How does a small helical protein grip a surface that is part oily and part charged? This site on a TfoX N-terminal domain-containing protein from the Terrabacteria group mixes methionines and aromatic rings with acidic and basic side chains, spread across strands and loops. Every structure and binding verdict here comes from computation, not measurement.

The target sequence: MTPEQGALVDRLRALLADEPAVREVAMFGGRSFMVSEKIAVSALKSGSLLVRIDADRHDELVGRPGARQAEMGAGRTMGPGWIDVAATAIGDDAGLSAWVDAALEHNRAVTGTRG

The starting design, an 88-residue minibinder: DEDDEDNEEQDAEDAEEEERRFPGLSRRQKRFALLFFAELRRFRRRLRRRGRYTPAPVELGMLALADLWESMFGPVPPALIRKLRRIQ

Backbone model:
Amino acid sequence: MTPEQGALVDRLRALLADEPAVREVAMFGGRSFMVSEKIAVSALKSGSLLVRIDADRHDELVGRPGARQAEMGAGRTMGPGWIDVAATAIGDDAGLSAWVDAALEHNRAVTGTRG
Amino acid sequence: DEDDEDNEEQDAEDAEEEERRFPGLSRRQKRFALLFFAELRRFRRRLRRRGRYTPAPVELGMLALADLWESMFGPVPPALIRKLRRIQ
């Protein structure tokens, strides 16, 4: 794990400390954080953040600074709801927290806080 | 150790054969299936090299990949799940 990725992992652990059933999975060179058995965010090898959000907000959120359509290798789009956020856009805690909050909003909506 | 007979070329050939057996998958779905298959093989190889064999990390990897597939395409076809489970 690169130092940049490791630092992001530590920050994500802190932000997710109060979430239910958080588990970490190493895959595709990244570290994915599953909340209630669904992927919420991943720390990518590049130091960028992979974020899972409401697909209905994809066009809005993908237009933000440092955001782009997430892909798995060249030309393999992950589709609406998956955003890759550059390390420069999450250097401060406010930026990172905003993206993590968007991921958790979606996660809660789909995992059982509908109520 | 590093002398594991599983390799990237053999993994790709196995995944290509699995694609031909599941003609209901779109081209995009087939491409992701190949990536998922390869990733589980890499995970298994890493665990064997480190000498740490427990089923829990492989099962968690399977859960994560199934969730990812479901997010993009809907329910994982049972035949694809069976192929992925053979990686452990």

The binder meets the target with helices 2 and 3. Each design is made from, and compared with, the best one so far, called the parent.

## D67R

Does D67R improve predicted binding? No, it makes it far worse. In the parent, D67 on helix 3 forms salt bridges with target K38 and R52 and a hydrogen bond to the backbone of target I39. The arginine design has no reliable pose, plausibly because it brings positive charge to an already positive patch.

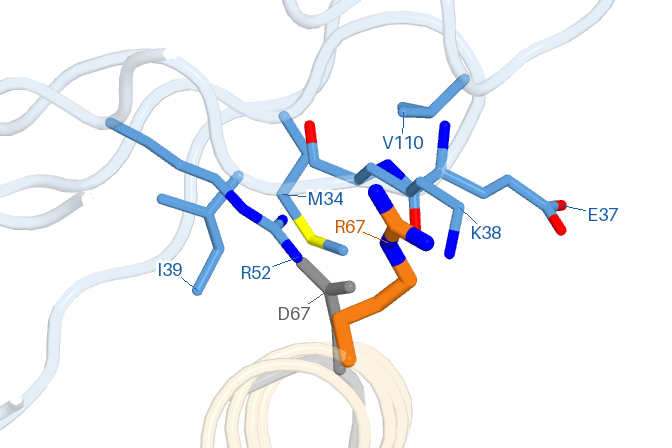
D67R laid onto the parent's pose near target K38, I39 and R52, with the old side chain gray, the new one orange and target residues blue. The close-ups each come from a single predicted structure, whose polar contacts are dashed; the text goes by what most predictions agree on, which may be fewer bonds.

## R31D and L84M

Do R31D and L84M improve or worsen modelled binding? They improve it, and this design becomes the parent. On helix 2, R31 sits close to the like-charged target R76, whereas D31 only grazes it. Position 84, on helix 4, makes no lasting target contact with either side chain. Relief of repulsion is possible, but neither edit is tested alone.

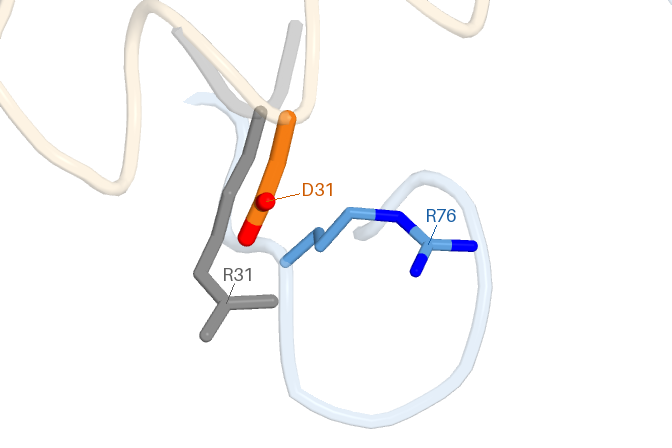
R31D beside target R76.

## F36V and S71Y

With F36V and S71Y, does predicted binding drop? Yes, steeply. Valine loses the contact that F36 on helix 2 makes with target F28. On helix 3, tyrosine gives up serine's hydrogen bond to target W82, although it lies against target R52 and W82 and bonds to the P80 backbone. Either loss could be responsible.

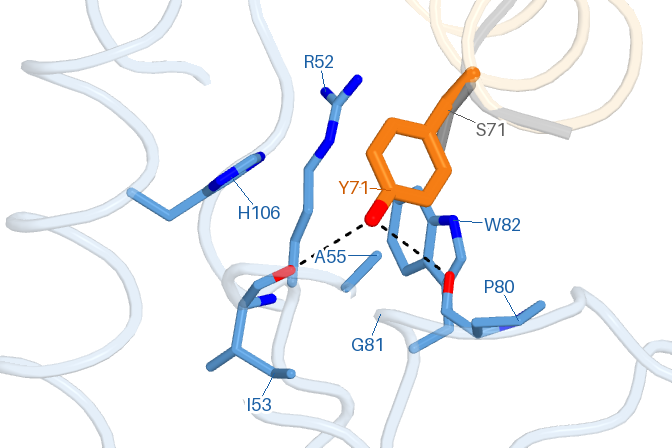
S71Y among target R52, P80 and W82.

## E39W and M72W

Do E39W and M72W enhance computed affinity? No, they diminish it. On helix 2, W39 keeps contact with target M27 and F28 and adds V25, but loses glutamate's hydrogen bond to the F28 backbone. On helix 3, W72 stays against target M78, bonds to its backbone and reaches the target's own M72. The bulkier pair may disturb the fit, since binder L63 and A64 both lose contacts.

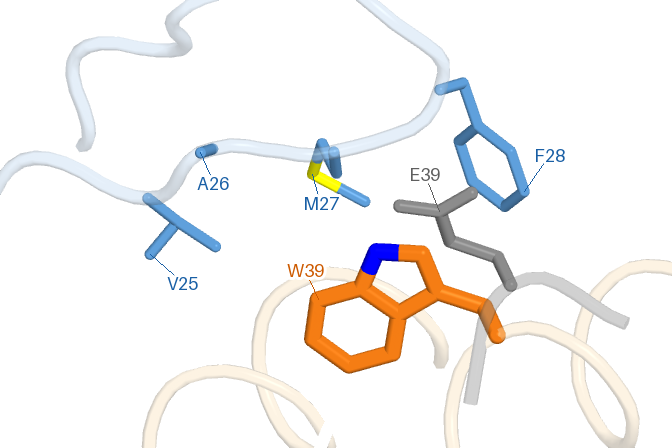
E39W beside target V25, M27 and F28.

## F32V and A64N

How do F32V and A64N rate for binding? Most likely harmful, by the prediction. F32 on helix 2 rests against target M72 and R76, while valine only brushes R76. On helix 3, N64 trades alanine's contacts with target V25 and M27 for K38 and I39, bonding to the E37 and I39 backbones. Binder D67 loses its own bond to that I39, so competition may add to the cost of lost packing.

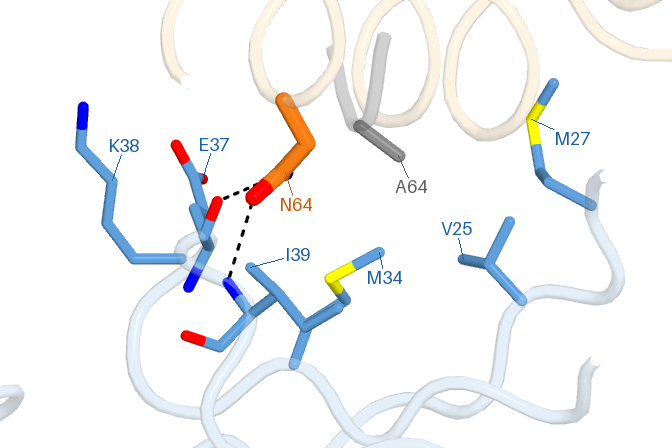
A64N among target M34, E37, K38 and I39.

## L63R

Does L63R gain or lose predicted affinity? Neither, so the parent stays. L63 on helix 3 touches target M34 and E37. Arginine drops the M34 contact and forms a salt bridge with E37, apparently an even trade.

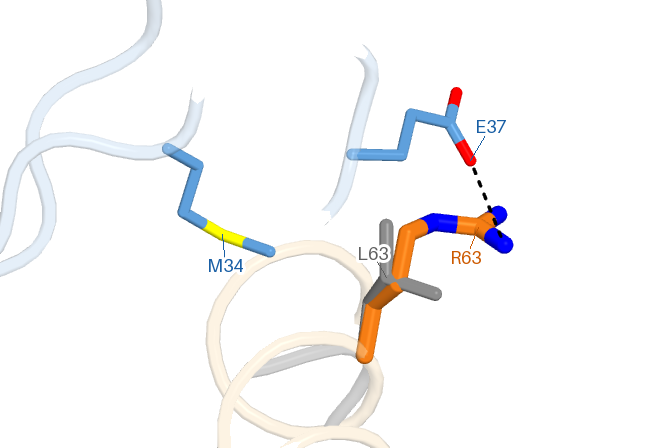
L63R beside target M34 and E37.

## D67I

Does D67I improve modelled binding? No, it makes it much worse. The salt bridges to target K38 and R52 vanish, and the binder adopts a different pose, with isoleucine against target I39, M78 and W82. Oily contacts seem a poor substitute for aspartate's polar network.

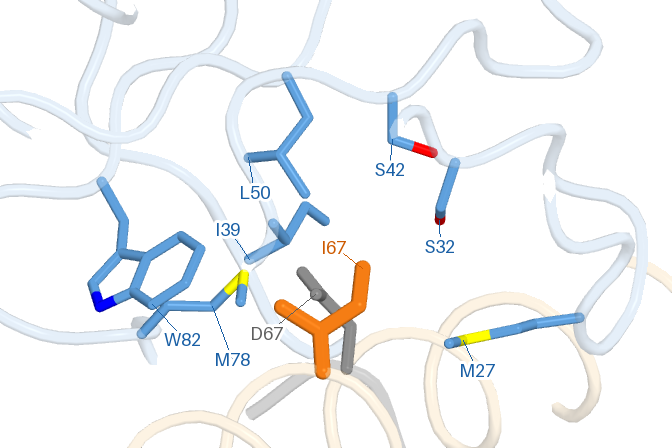
D67I near target I39, M78 and W82, with the parent laid onto the new pose.

## D31R and P57Q

Do D31R and P57Q help or hurt? Neither; predicted binding looks about the same. Binder R31 returns to its place near target R76, and position 57 on helix 3 has no stable target contact before or after. Unless P57Q masks a penalty, the charge at binder position 31 matters little, which leaves the earlier gain unexplained. The parent keeps D31.

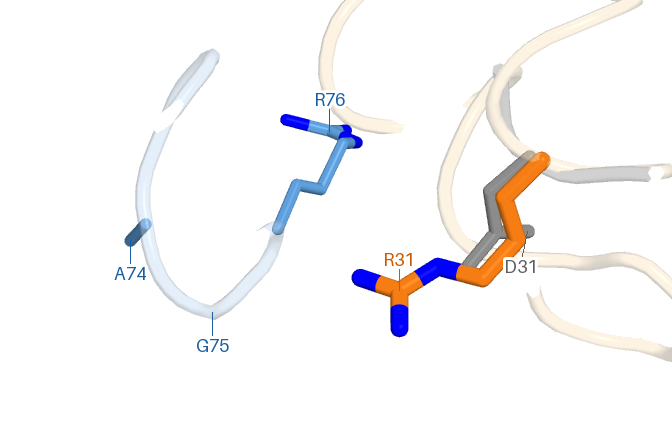
D31R near target A74, G75 and R76.

## D67R and S71A

Does computed binding drop with D67R and S71A? Yes, sharply, and no dependable pose emerges. The edits remove both the acid that pairs with target K38 and R52 and the hydroxyl that bonds to target W82. D67R causes a large drop alone, so the effect of S71A can't be read here.

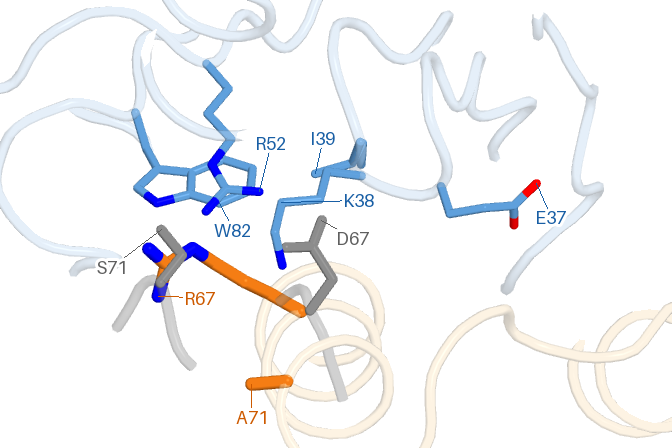
D67R and S71A with target K38, R52 and W82.

## G61H

Does G61H show enhanced affinity over the parent? Yes, in the prediction, and it is carried forward. G61 on helix 3 scarcely reaches target V25, while histidine settles against it. The new side chain probably covers surface that glycine leaves open.

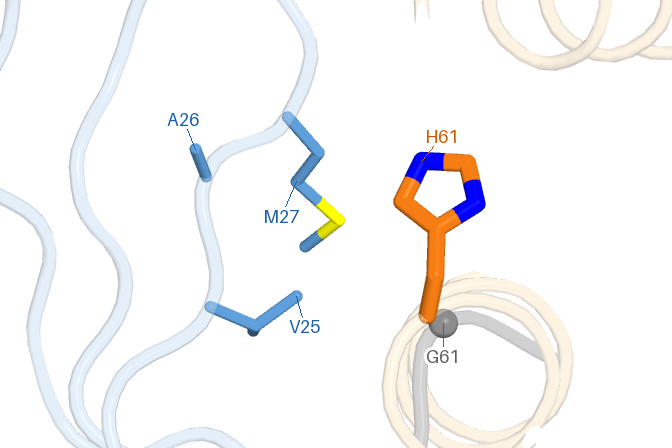
G61H beside target V25, A26 and M27.

## E39Q and A64I

How should we rate E39Q with A64I? Most likely harmful to modelled binding. Binder Q39 preserves glutamate's contacts, including the hydrogen bond to the target F28 backbone. Binder I64 adds target V25 and I39 to alanine's M27 and M34. Crowding at position 64 is a reasonable suspect, though the lost charge at 39 could also count.

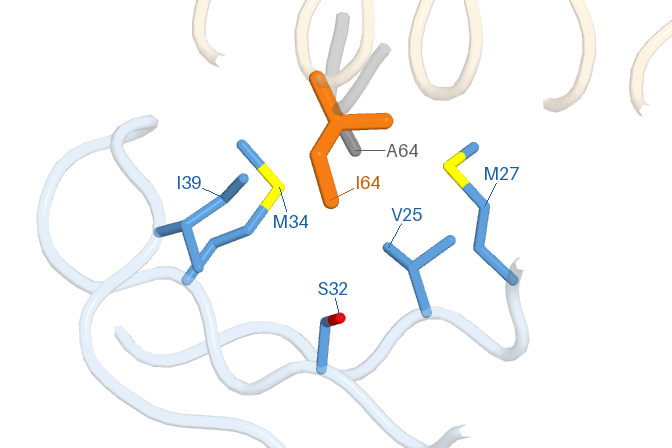
A64I among target V25, M27, M34 and I39.

## R28Y and A64L

Does the design with R28Y and A64L gain or lose affinity? It is predicted to lose. On helix 2, tyrosine keeps arginine's hydrogen bond to the target T77 backbone and also leans on that residue. Binder L64 gains target V25 and I39 but leaves M27. Leucine may be too big here, although the paired edits prevent a firm assignment.

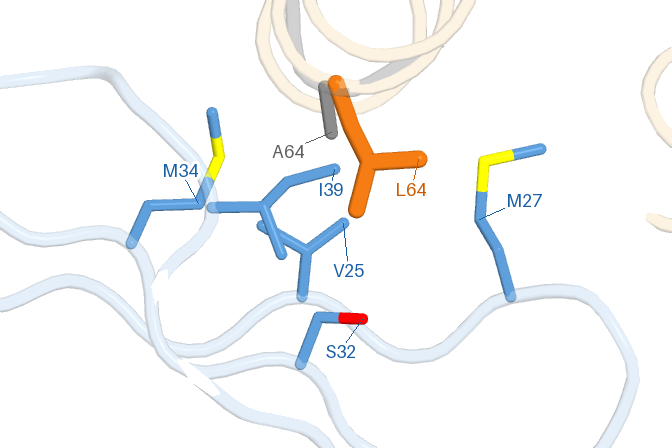
A64L among target V25, M27, M34 and I39.

## L35V and A64V

Do L35V and A64V improve computed binding? No, they make it worse. On helix 2, V35 keeps leucine's contact with target R76 but swaps target M72 for F28. Binder V64 adds target V25 and I39, as isoleucine does. Even valine may exceed the available room, or the shorter side chain at 35 may be the problem.

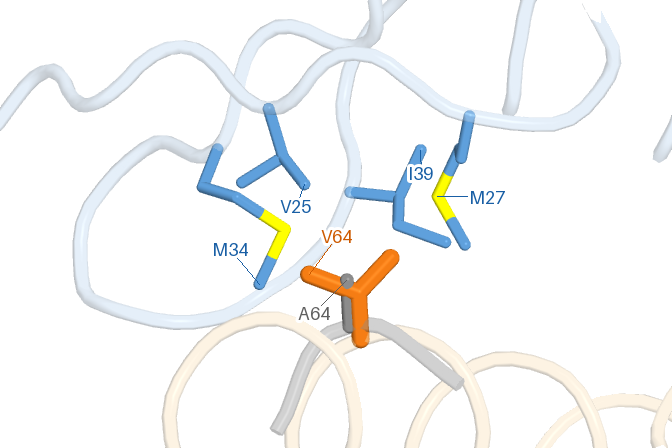
A64V among target V25, M27, M34 and I39.

## A64L and M72E

Do A64L and M72E improve or worsen predicted binding? They worsen it. Binder L64 again exchanges target M27 for V25 and I39. Binder E72 stays against target M78 and bonds to the G79 backbone. Bulk at 64 is again a candidate, as is the cost of placing a charge against methionine.

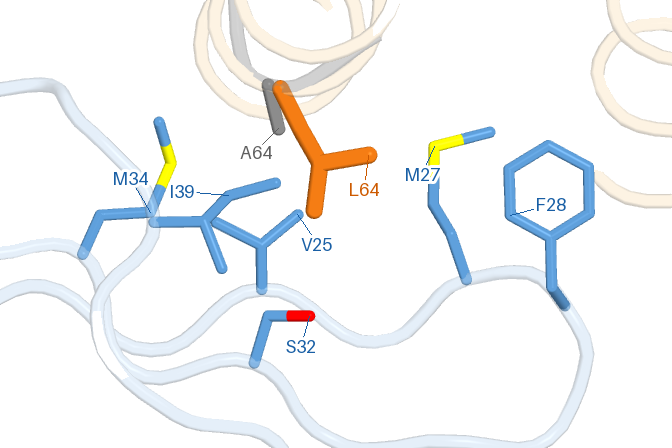
A64L with target V25, M27, F28, M34 and I39.

## D67P

Does modelled binding drop with D67P? Yes, by a wide margin. Proline merely skims target E37 and K38, losing aspartate's salt bridges and hydrogen bond. It may also distort helix 3, which would explain why binder L60 and H61 both lose hold of target V25.

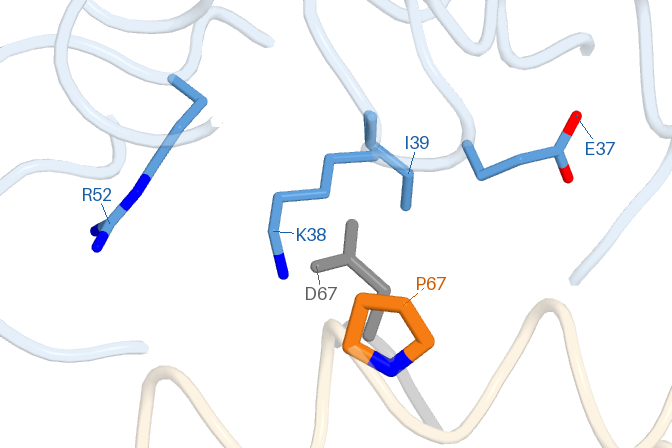
D67P near target E37, K38, I39 and R52.

## M72I

Does M72I enhance expected affinity? No, it is comparable, and the parent stays. Methionine and isoleucine at this binder position both rest on target M78, suggesting that either oily side chain will serve.

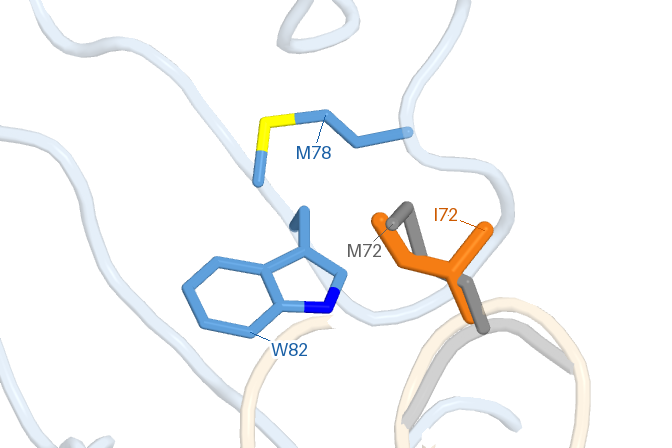
M72I beside target M78 and W82.

## What the target wants

The best design carries R31D, G61H and L84M, and is predicted to bind far better than the start.

Its sequence: DEDDEDNEEQDAEDAEEEERRFPGLSRRQKDFALLFFAELRRFRRRLRRRGRYTPAPVELHMLALADLWESMFGPVPPALIRKMRRIQ

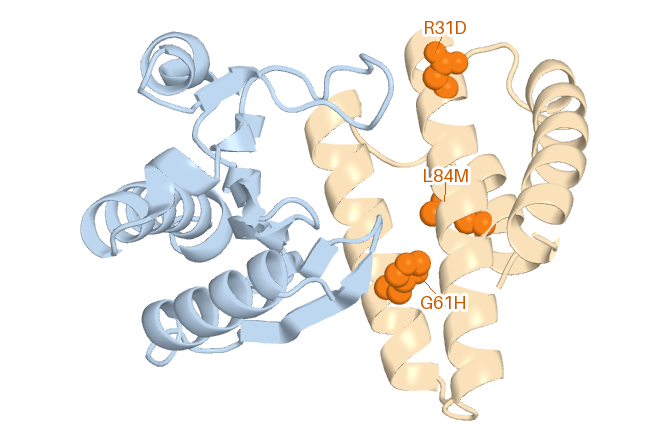
The whole final complex, with the target pale blue, the binder pale orange and side chains that differ from the start as orange spheres.

Above all, the predictions favor aspartate at binder position 67, facing target K38, R52 and the I39 backbone. Arginine, isoleucine and proline there are all very costly. They also favor histidine over glycine at 61, against target V25, and a small alanine at 64. Every design that enlarges position 64 fares worse, though each carries a second edit.

Paired edits give more tentative support for keeping binder F32, L35 and F36 as an oily face against the target's loops, E39 for its bond to the target F28 backbone, and S71 for its bond to target W82. There is some freedom at binder position 63, which accepts leucine or arginine, and at 72, which accepts methionine or isoleucine. Overall, the predictions favor preserving the polar anchors and adding bulk only where there is room, since touching more of the target does not by itself make a better design.